The target was an AlpA family transcriptional regulator from Massilia.

Target sequence: MIQNDHLIPVTKVASILGIGVSTAWLWCTTKAGFPIPMRLSPKCTRWSLNEVNSFAEGLKLARYCG

Starting antibody Fv, with VH and VL each numbered sequentially: VH: QVQLVQSGAEVKKPGASVKLSCKASGYGFYVSPIHWVRQAPGQSLEWLGWIKMYSGRTQYSQKFQDRVTITRDTSARTSYMELSSLRSGDTAVYFCARPDPFAERLPPDYWGKGTLVTVSS VL: DIQMTQSPDSLAVSLGERATINCKSSQSLFNSIPGKNALAWYQQKPGQPPKVLIYWASNRASGVPDRFSASGSGTDFTLTISSLQAADVAVYYCHQSYNYRSTFGQGTKVEIK

In silico complex, binder last:
């Protein structure tokens, strides 16, 4: 099933992950597993909502398993 | 604590395909990609690509993109790498590797022992 | 893909002397966030997988002796072994991880003269 996806800004990424906006920008380039952004224009960077949700679920699973 | 366990050695004929496996322990593997890297005897390391286990999203080396496919089975905690149209130059040790899932670094830290693939007629 | 070129291809150095390895990338590896270059150095001994020595162009990985140091930015990078020891005989690779991709240099073999 192909799920409808949305392109979300960094503020929504940060909100979903429970982190600061500056941390989201930092993780974007420093955390190997972080969702890859799309640069729609020089001042417009967006993420896949589906990918961010999947990453968030992965973080929850990693926390429970150590 | 995270271990990468790779499948056993393979012998293939030119023109065949090979599918290798790499099993990761622990849920930490969900948040970092698994890389595939090969090394022909006496030669340099060559990056083939990576896969993010949580999404299945991949990136492939430009050199290998037409012949390599990296997949995963999240329930088995396993990544697979398939290389098609094998030739003698594909004889190599194939490694899987992953970055530390909790570090703010990009290069792989944890490496499997590698799988030897021999392509000969 | 970003090409990584190391020099020299091989290097013979007397025990206790300095070994210097250079790496050039075909384009800048600098990320404005976090203000660092996405360049690593690996050591590989025979029959073993590679071991990371340096992250972010200059940061030593845990457990790596301080005789290993690295510097550089943009497209030009250097790994230095200040006083070569027998345990340092290996092949050394630079590695870039810029823009969600990865490339290794061709490697530099370091031997005792």
């Amino acid at each position: 099933m192909i799920q409808n996806d949305h392109l979300i800004p960094v503020t929504k990424v940060a909100s979903i992950l429970g982190i600061g906006v500056s941390t989201a920008w930092l993780w974007c380039t420093t955390k190997a597993g972080f969702p890859i952004p799309m640069r729609l224009s020089p001042k417009c960077t967006r993420w896949s909502l589906n990918e961010v949700n999947s990453f968030a679920e992965g973080l929850k699973l990693a926390r429970y398993c150590g | 604590q995270v271990q990468l366990v790779q499948s056993g050695a393979e012998v293939k004929k030119p023109g065949a395909s090979v599918k290798l496996s790499c099993k990761a322990s622990g849920y930490g593997f969900y948040v970092s990609p698994i890389h595939w890297v090969r090394q022909a005897p006496g030669q340099s390391l060559e990056w083939l690509g990576w896969i993010k286990m949580y999404s299945g999203r991949t990136q492939y080396s430009q050199k290998f993109q037409d012949r390599v496919t990296i997949t995963r089975d999240t329930s088995a905690r396993t990544s697979y790498m398939e290389l098609s149209s094998l030739r003698s130059g594909d004889t190599a040790v194939y490694f899987c590797a992953r970055p530390d899932p909790f570090a703010e670094r990009l290069p792989p830290d944890y490496w499997g022992k590698g799988t030897l693939v021999t392509v000969s007629s | 893909d970003i090409q990584m070129t190391q020099s020299p291809d091989s290097l013979a150095v007397s025990l206790g002397e300095r070994a210097t390895i250079n790496c050039k990338s075909s384009q800048s590896l600098f990320n404005s966030i976090p203000g660092k270059n996405a360049l690593a150095w690996y050591q590989q001994k025979p029959g073993q997988p590679p071991k990371v020595l340096i992250y972010w162009a200059s940061n030593r990985a845990s457990g790596v002796p301080d005789r290993f140091s690295a510097s550089g930015s943009g497209t030009d990078f250097t790994l230095t072994i200040s006083s070569l020891q027998a345990a340092d005989v290996a092949v050394y690779y630079c590695h870039q991880s810029y823009n969600y991709r990865s490339t290794f240099g061709q490697g530099t073999k370091v031997e005792i003269k």

All structures and binding changes described here are computational predictions, not laboratory observations.

## Design 1: VH Val31Phe

VH Val31, in CDR-H1, sat against Phe55, Gly58 and Leu59 on a target helix. The Val31Phe variant was a drop, predicted to bind worse. It could not be placed reliably on the target, perhaps because the ring was too bulky for that spot.

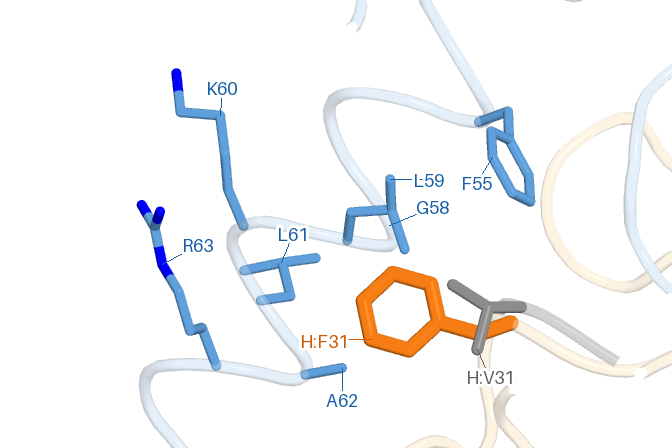
VH Val31Phe laid onto the template's pose near target Phe55, Gly58 and Leu59, with the old side chain gray, the new one orange and the target blue. These views use one predicted model apiece and draw its polar contacts as dashes; the text goes by what most predictions agree on, which may be fewer bonds.

## Design 2: VH Tyr27Lys + Lys52Leu + Arg57His

In CDR-H1, Tyr27 grazed target Ala62. In CDR-H2, Lys52 touched target Gly33 and hydrogen-bonded to the Phe34 backbone, while Arg57 formed a salt bridge with target Glu51. As a result of these swaps, predicted affinity increased greatly, and this became the template.

VH Lys27 reached target Gly66, and VH Leu52 kept the Gly33 contact without the hydrogen bond. VH His57 hydrogen-bonded to target Glu51 and leaned on Ile36. Less charge beside the target's largely nonpolar loop may have helped, though no swap was tested alone.

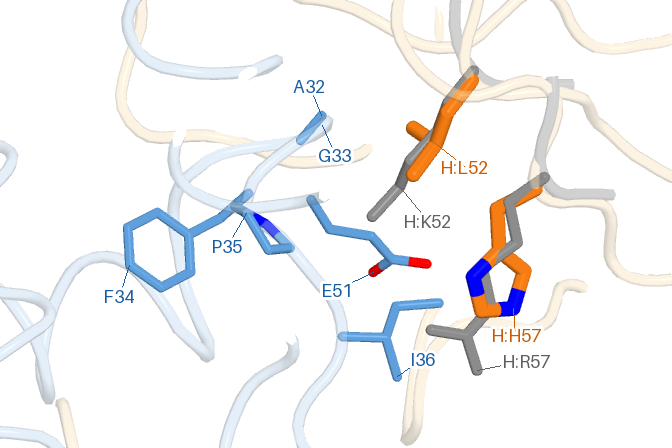
VH Lys52Leu and Arg57His near target Gly33, Phe34, Ile36 and Glu51.

## Design 3: VH Val31Ala

This swap shortened the valine that met target Phe55, Gly58 and Leu59. In the Val31Ala variant, predicted recognition of the target was poorer. Alanine kept the other contacts but no longer reached Phe55. With both a larger and a smaller side chain faring worse, valine seemed a good match for the space.

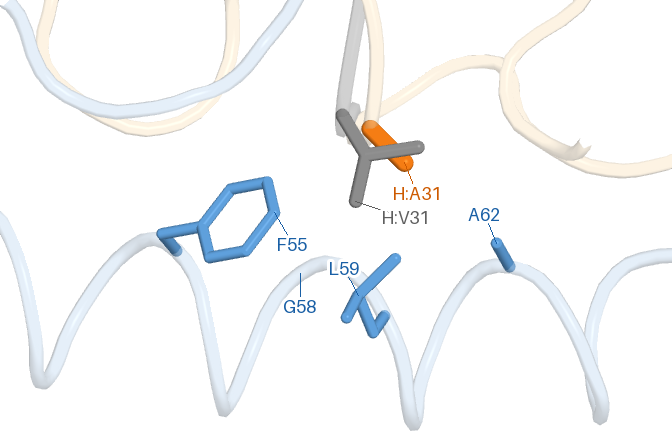
VH Val31Ala beside target Phe55, Gly58 and Leu59.

## Design 4: VH Ser55Arg + Pro101Gly + Glu104Asn

Ser55, in CDR-H2, touched target Glu51. In CDR-H3, Pro101 brushed target Lys31 and Glu104 hydrogen-bonded to target Trp27. The predicted change in binding was a large decrease. No dependable complex emerged to explain it, although replacing proline with glycine could have loosened CDR-H3.

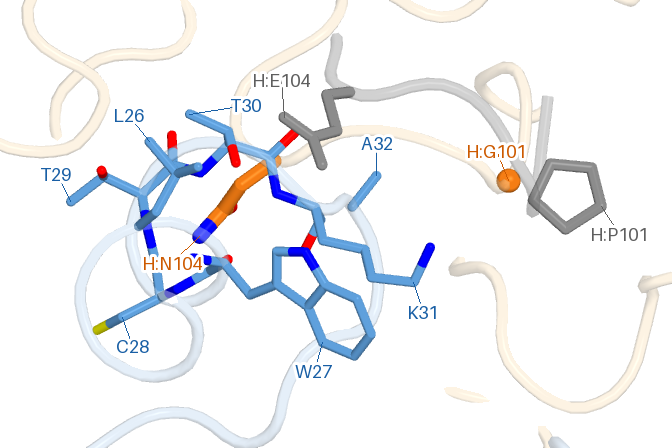
VH Glu104Asn and Pro101Gly laid onto the template's pose near target Trp27, Thr30 and Lys31.

## Design 5: VH Tyr30His + Leu106Lys

Tyr30, in CDR-H1, rested on target Gly58, and Leu106, in CDR-H3, on target Thr30 and Ala32. Against the target, this variant was predicted to perform better than the template, and replaced it.

VH His30 touched target Gly58 and Leu61. VH Lys106 lay along target Thr29 and Ala32 and hydrogen-bonded to the Cys28 backbone. Elsewhere, VL Asn31 met target Thr29, while hydrogen bonds from VH Glu104 to target Trp27 and from VL Tyr100 to target Cys28 disappeared. Lysine's greasy stem and polar tip may have suited this helix end, but the credit belonged to the pair.

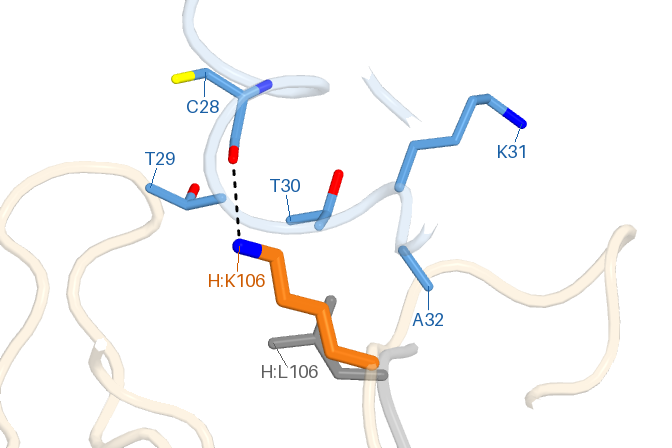
VH Leu106Lys beside target Cys28, Thr29 and Ala32.

## Design 6: VH Glu104Arg + VH Lys106Ser + VL Pro34Tyr

VH Glu104 now hydrogen-bonded to target Thr30, which VL Pro34 in CDR-L1 also touched. VH Lys106 engaged target Cys28, Thr29 and Ala32. With these swaps, predicted binding weakened sharply. The docking was uncertain, but reversing a charge, shortening a side chain and adding a ring may together have disrupted the fit around one helix end.

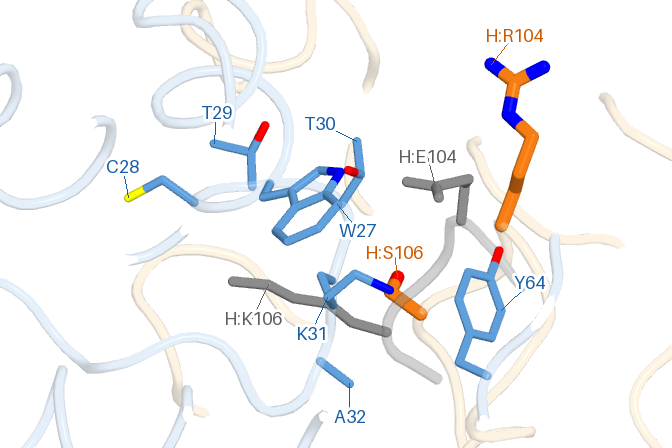
VH Glu104Arg and Lys106Ser laid onto the template's pose near target Cys28, Thr29, Thr30 and Ala32.

## Design 7: VH Tyr54Arg

VH Tyr54, in CDR-H2, bridged two parts of the target, hydrogen-bonding to the loop backbone at Gly33 and lying against helix residues Ser54 and Phe55. The Tyr54Arg variant was a drop, expected to bind far worse. It had no trustworthy placement. A flexible, charged side chain was probably a poor substitute for a flat ring with a fixed hydroxyl.

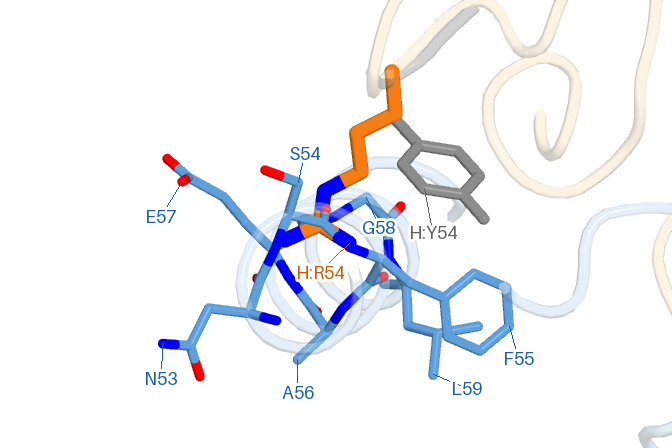
VH Tyr54Arg laid onto the template's pose near target Ser54 and Phe55.

## Design 8: VH Gly28Met + Tyr54Phe + Phe102Leu

Gly28 in CDR-H1 and Phe102 in CDR-H3 each skimmed target Ala62, while Tyr54 linked target Gly33 to Ser54 and Phe55. As a result of the swaps, computed affinity fell steeply, and the binding mode was unresolved. Phenylalanine lacks the hydroxyl that could reach the target backbone, but the other swaps might equally have been responsible.

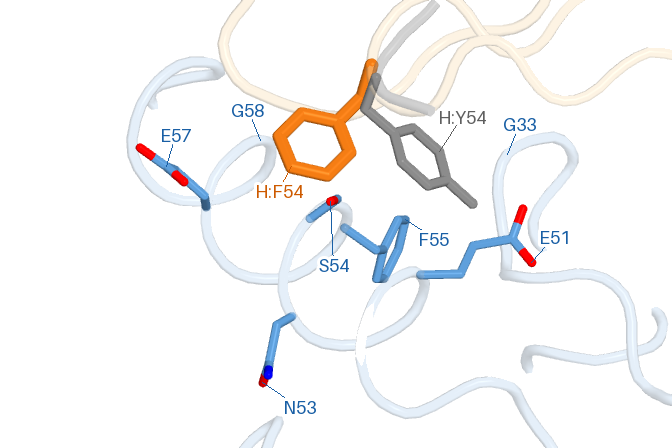
VH Tyr54Phe laid onto the template's pose near target Gly33, Ser54 and Phe55.

## Design 9: VH Trp50Leu + Pro99Ile + Pro101Gly

Trp50, in CDR-H2, covered target Ile36. In CDR-H3, Pro99 met target Ala32 and Pro101 grazed target Lys31. In this variant, modelled recognition was far poorer, with no convincing complex. Losing a broad aromatic surface or losing the prolines' rigidity could each have mattered.

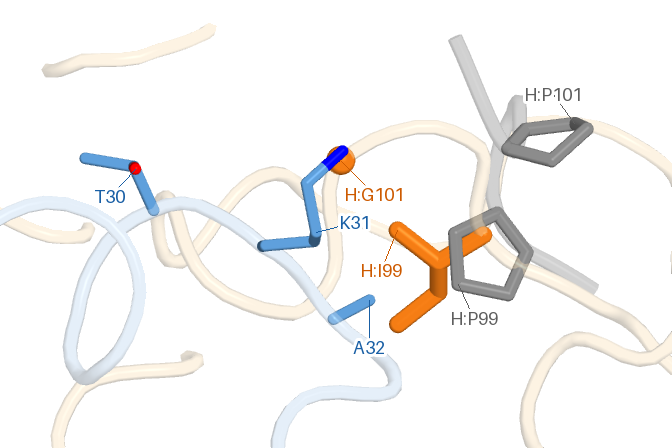
VH Pro99Ile and Pro101Gly laid onto the template's pose near target Lys31 and Ala32.

## Design 10: VH Gly28Phe + Tyr54Leu + Glu104Phe

Gly28 lay just within reach of target Ala62. Tyr54 hydrogen-bonded to target Gly33 beside Ser54 and Phe55, and Glu104 to target Thr30. The predicted change was a large loss of binding. The pose was unreliable and the cause unclear, though neither leucine nor phenylalanine could supply those side-chain hydrogen bonds.

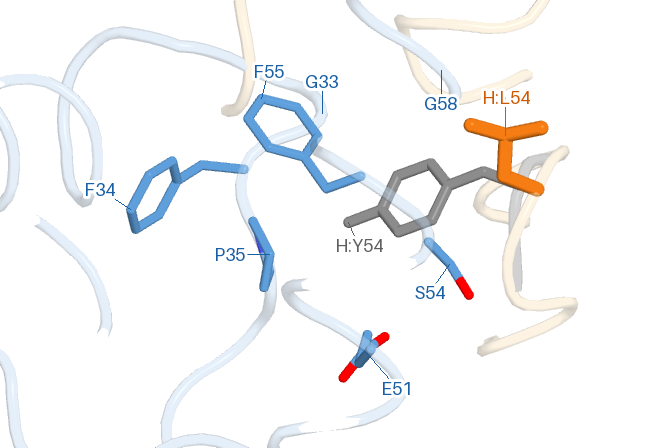
VH Tyr54Leu laid onto the template's pose near target Gly33, Ser54 and Phe55.

## Design 11: VH Tyr54Ile

Here a branched hydrophobic residue replaced the tyrosine spanning target Gly33, Ser54 and Phe55. Against the target, the variant was predicted to perform far worse than the template.

VH Ile54 touched target Ser54 and Glu57, losing both Phe55 and the Gly33 hydrogen bond. Its neighbors shifted too: VH Leu52 left target Ile36 and VH Ser55 left Glu51. New contacts from VH His57, Gln59 and Lys106, to target Glu51, Ile36 and Lys31 respectively, evidently did not compensate. Tyrosine's combination of ring and hydroxyl seemed to be what this site needed.

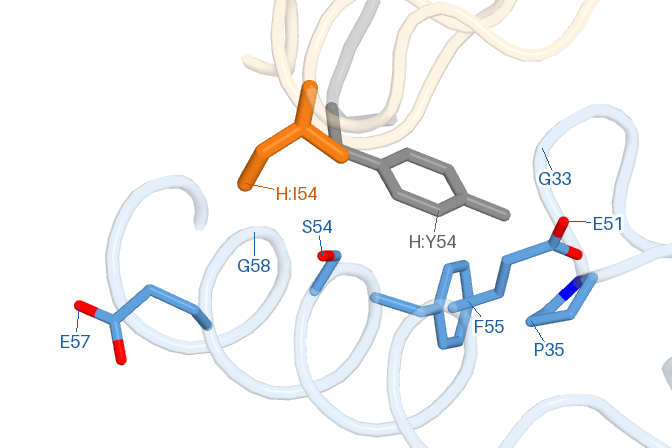
VH Tyr54Ile near target Gly33, Ser54, Phe55 and Glu57.

## Design 12: VH Pro33Arg + Phe102Lys

Pro33, in CDR-H1, sat against target Ala32, and Phe102 lightly touched target Ala62. With these swaps, predicted binding weakened greatly. No firm placement was found. Both put long, positively charged side chains opposite small nonpolar ones, which may have been hard to accommodate.

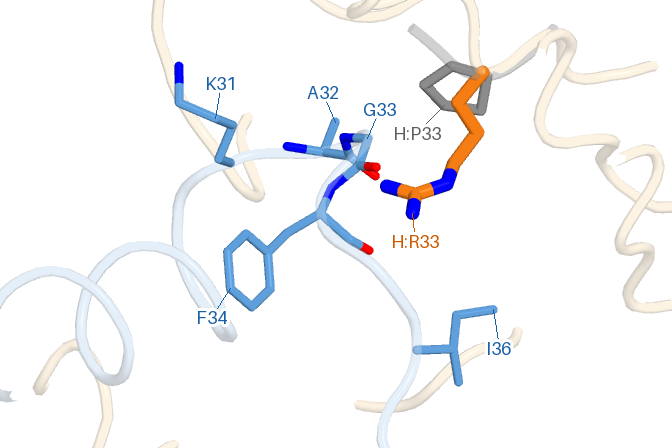
VH Pro33Arg laid onto the template's pose near target Lys31, Ala32 and Gly33.

## Design 13: VH Gly28Val + Val31Met + Arg105Glu

Gly28 skimmed target Ala62, and Val31 nestled against target Phe55, Gly58 and Leu59. Arg105, in CDR-H3, shared a backbone-to-backbone hydrogen bond with target Thr30. This variant was a drop, predicted to bind far worse. Its pose was doubtful. Crowding by methionine would fit the earlier results at VH position 31, but that swap was not isolated.

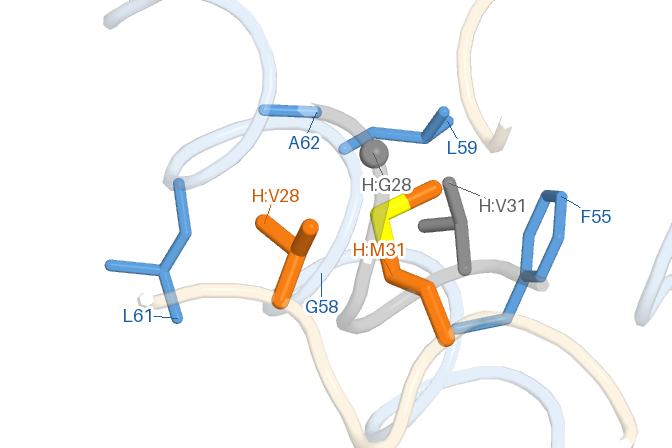
VH Val31Met and Gly28Val near target Phe55, Gly58, Leu59 and Ala62.

## Design 14: VH Pro101Trp + VL Ile33Thr

VH Pro101 only brushed target Lys31. VL Ile33, in CDR-L1, lay against target Trp25 and Leu26, and its backbone hydrogen-bonded to target Thr29. As a result of the pair, predicted affinity decreased sharply, leaving no credible pose. Threonine may have covered the hydrophobic patch poorly, or tryptophan may have distorted CDR-H3.

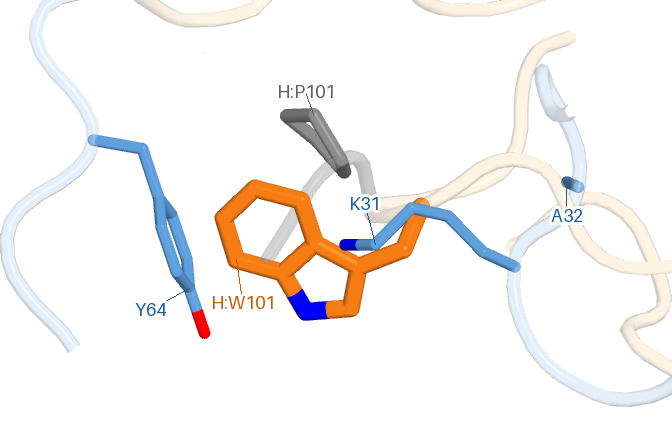
VH Pro101Trp laid onto the template's pose near target Lys31, Ala32 and Tyr64.

## Design 15: VL Asn31Leu

VL Asn31, in CDR-L1, touched target Thr29. In the Asn31Leu variant, predicted recognition was about the same, and the template stayed. Leucine made only a glancing contact with that threonine, suggesting the position contributed little.

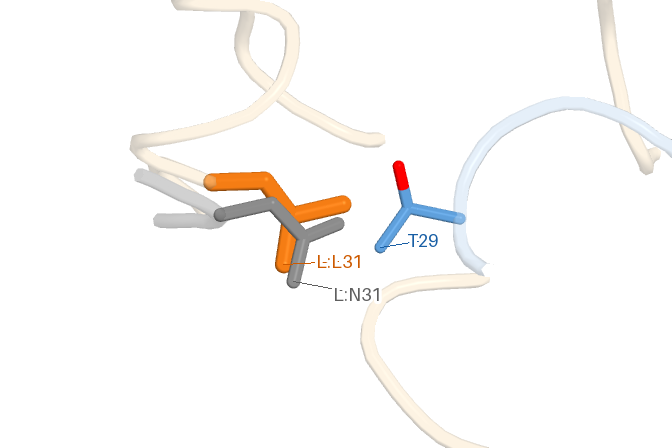
VL Asn31Leu beside target Thr29.

## Design 16: VH His30Tyr + VH Arg105Leu + VL Tyr100Arg

VH His30 touched target Gly58 and Leu61, and VH Arg105 held target Thr30 through its backbone. VL Tyr100, in CDR-L3, rested on target Ile36 and Pro37. The predicted change in binding was a decrease.

The restored VH Tyr30 lost target Leu61. VH Leu105 kept the backbone bond and added contact with target Thr30. VL Arg100 traded its hydrophobic partners for target Phe34, hydrogen-bonding to its backbone, while VH Lys106 lost target Cys28, Thr29 and Ala32. The losses apparently outweighed the gains, though no single swap could be blamed.

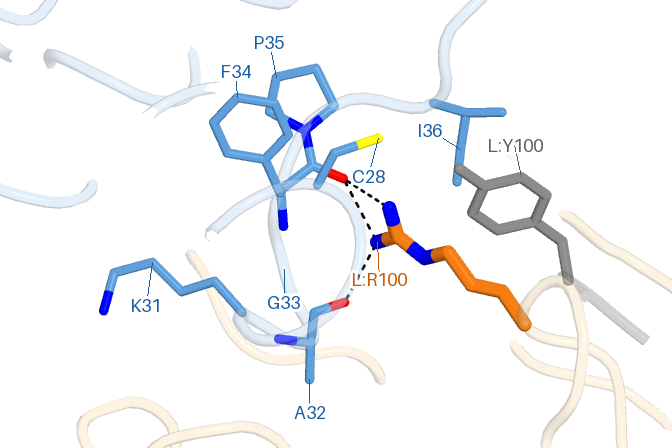
VL Tyr100Arg near target Phe34, Pro35 and Ile36.

## Design 17: VH Pro99Phe

VH Pro99 met target Ala32 from the base of CDR-H3. Against the target, the Pro99Phe variant was predicted to perform far worse than the template. It could not be docked with confidence. Proline's compact ring probably fitted the space and braced the loop in a way phenylalanine could not.

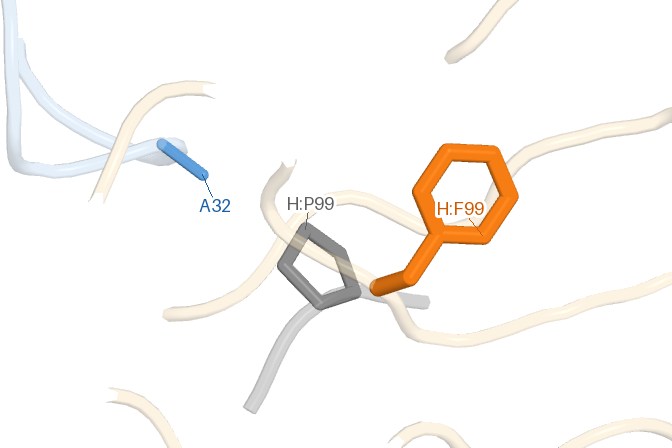
VH Pro99Phe laid onto the template's pose beside target Ala32.

## Design 18: VH Pro33Gln

VH Pro33 also touched target Ala32, with a side chain unable to form hydrogen bonds. With Pro33Gln, predicted binding improved, and the variant became the template.

Glutamine kept the contact and added a hydrogen bond to the target's Ala32 backbone. VH Tyr54 gained target Pro35, and the VH Phe102 backbone bonded to target Lys31. Meanwhile VH Lys106 lost its bond to target Cys28, and VL Asn31 left Thr29. A neutral amide probably suited the exposed loop backbone, without the length and charge of the arginine tried earlier.

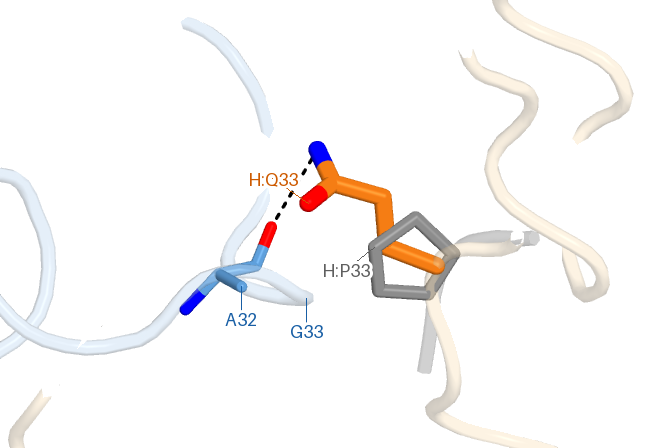
VH Pro33Gln beside target Ala32 and Gly33.

## What this target wants

Design 18 was the best overall, with a confidently modelled interface and far better predicted binding than the start. It carried VH Tyr27Lys + Tyr30His + Pro33Gln + Lys52Leu + Arg57His + Leu106Lys, with VL unchanged.

Final sequence: VH: QVQLVQSGAEVKKPGASVKLSCKASGKGFHVSQIHWVRQAPGQSLEWLGWILMYSGHTQYSQKFQDRVTITRDTSARTSYMELSSLRSGDTAVYFCARPDPFAERKPPDYWGKGTLVTVSS VL: DIQMTQSPDSLAVSLGERATINCKSSQSLFNSIPGKNALAWYQQKPGQPPKVLIYWASNRASGVPDRFSASGSGTDFTLTISSLQAADVAVYYCHQSYNYRSTFGQGTKVEIK

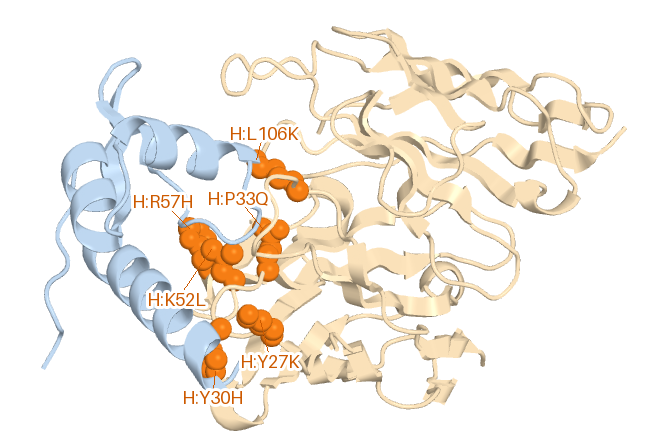
The final complex, with the target pale blue, the binder pale orange and side chains that differ from the start as orange spheres.

The predictions favored hydrogen bonds to the backbone of the target's Lys31–Pro37 loop, surrounded by close nonpolar contacts. Single swaps gave the clearest guidance: a neutral amide at VH 33 and a compact proline at VH 99 around target Ala32, tyrosine at VH 54 between target Gly33 and Phe55, and valine at VH 31 against the target helix.

Combined swaps gave more tentative support to VH Leu52 at target Gly33, VH His57 at Glu51, VH His30 at Leu61, VH Lys27 at Gly66 and VH Lys106 at Thr29. The favored designs also kept VH Trp50 and VL Tyr100 over target Ile36, VL Ile33 against Trp25 and Leu26, and VH Glu104 and Arg105 around Thr30.

The predictions argued against resizing VH Val31, replacing VH Tyr54 or adding bulk at VH Pro99. Changes to VH Gly28, Pro101 and Phe102 also warranted caution: their contacts were faint when tested, yet every combination that altered them was predicted to bind far worse.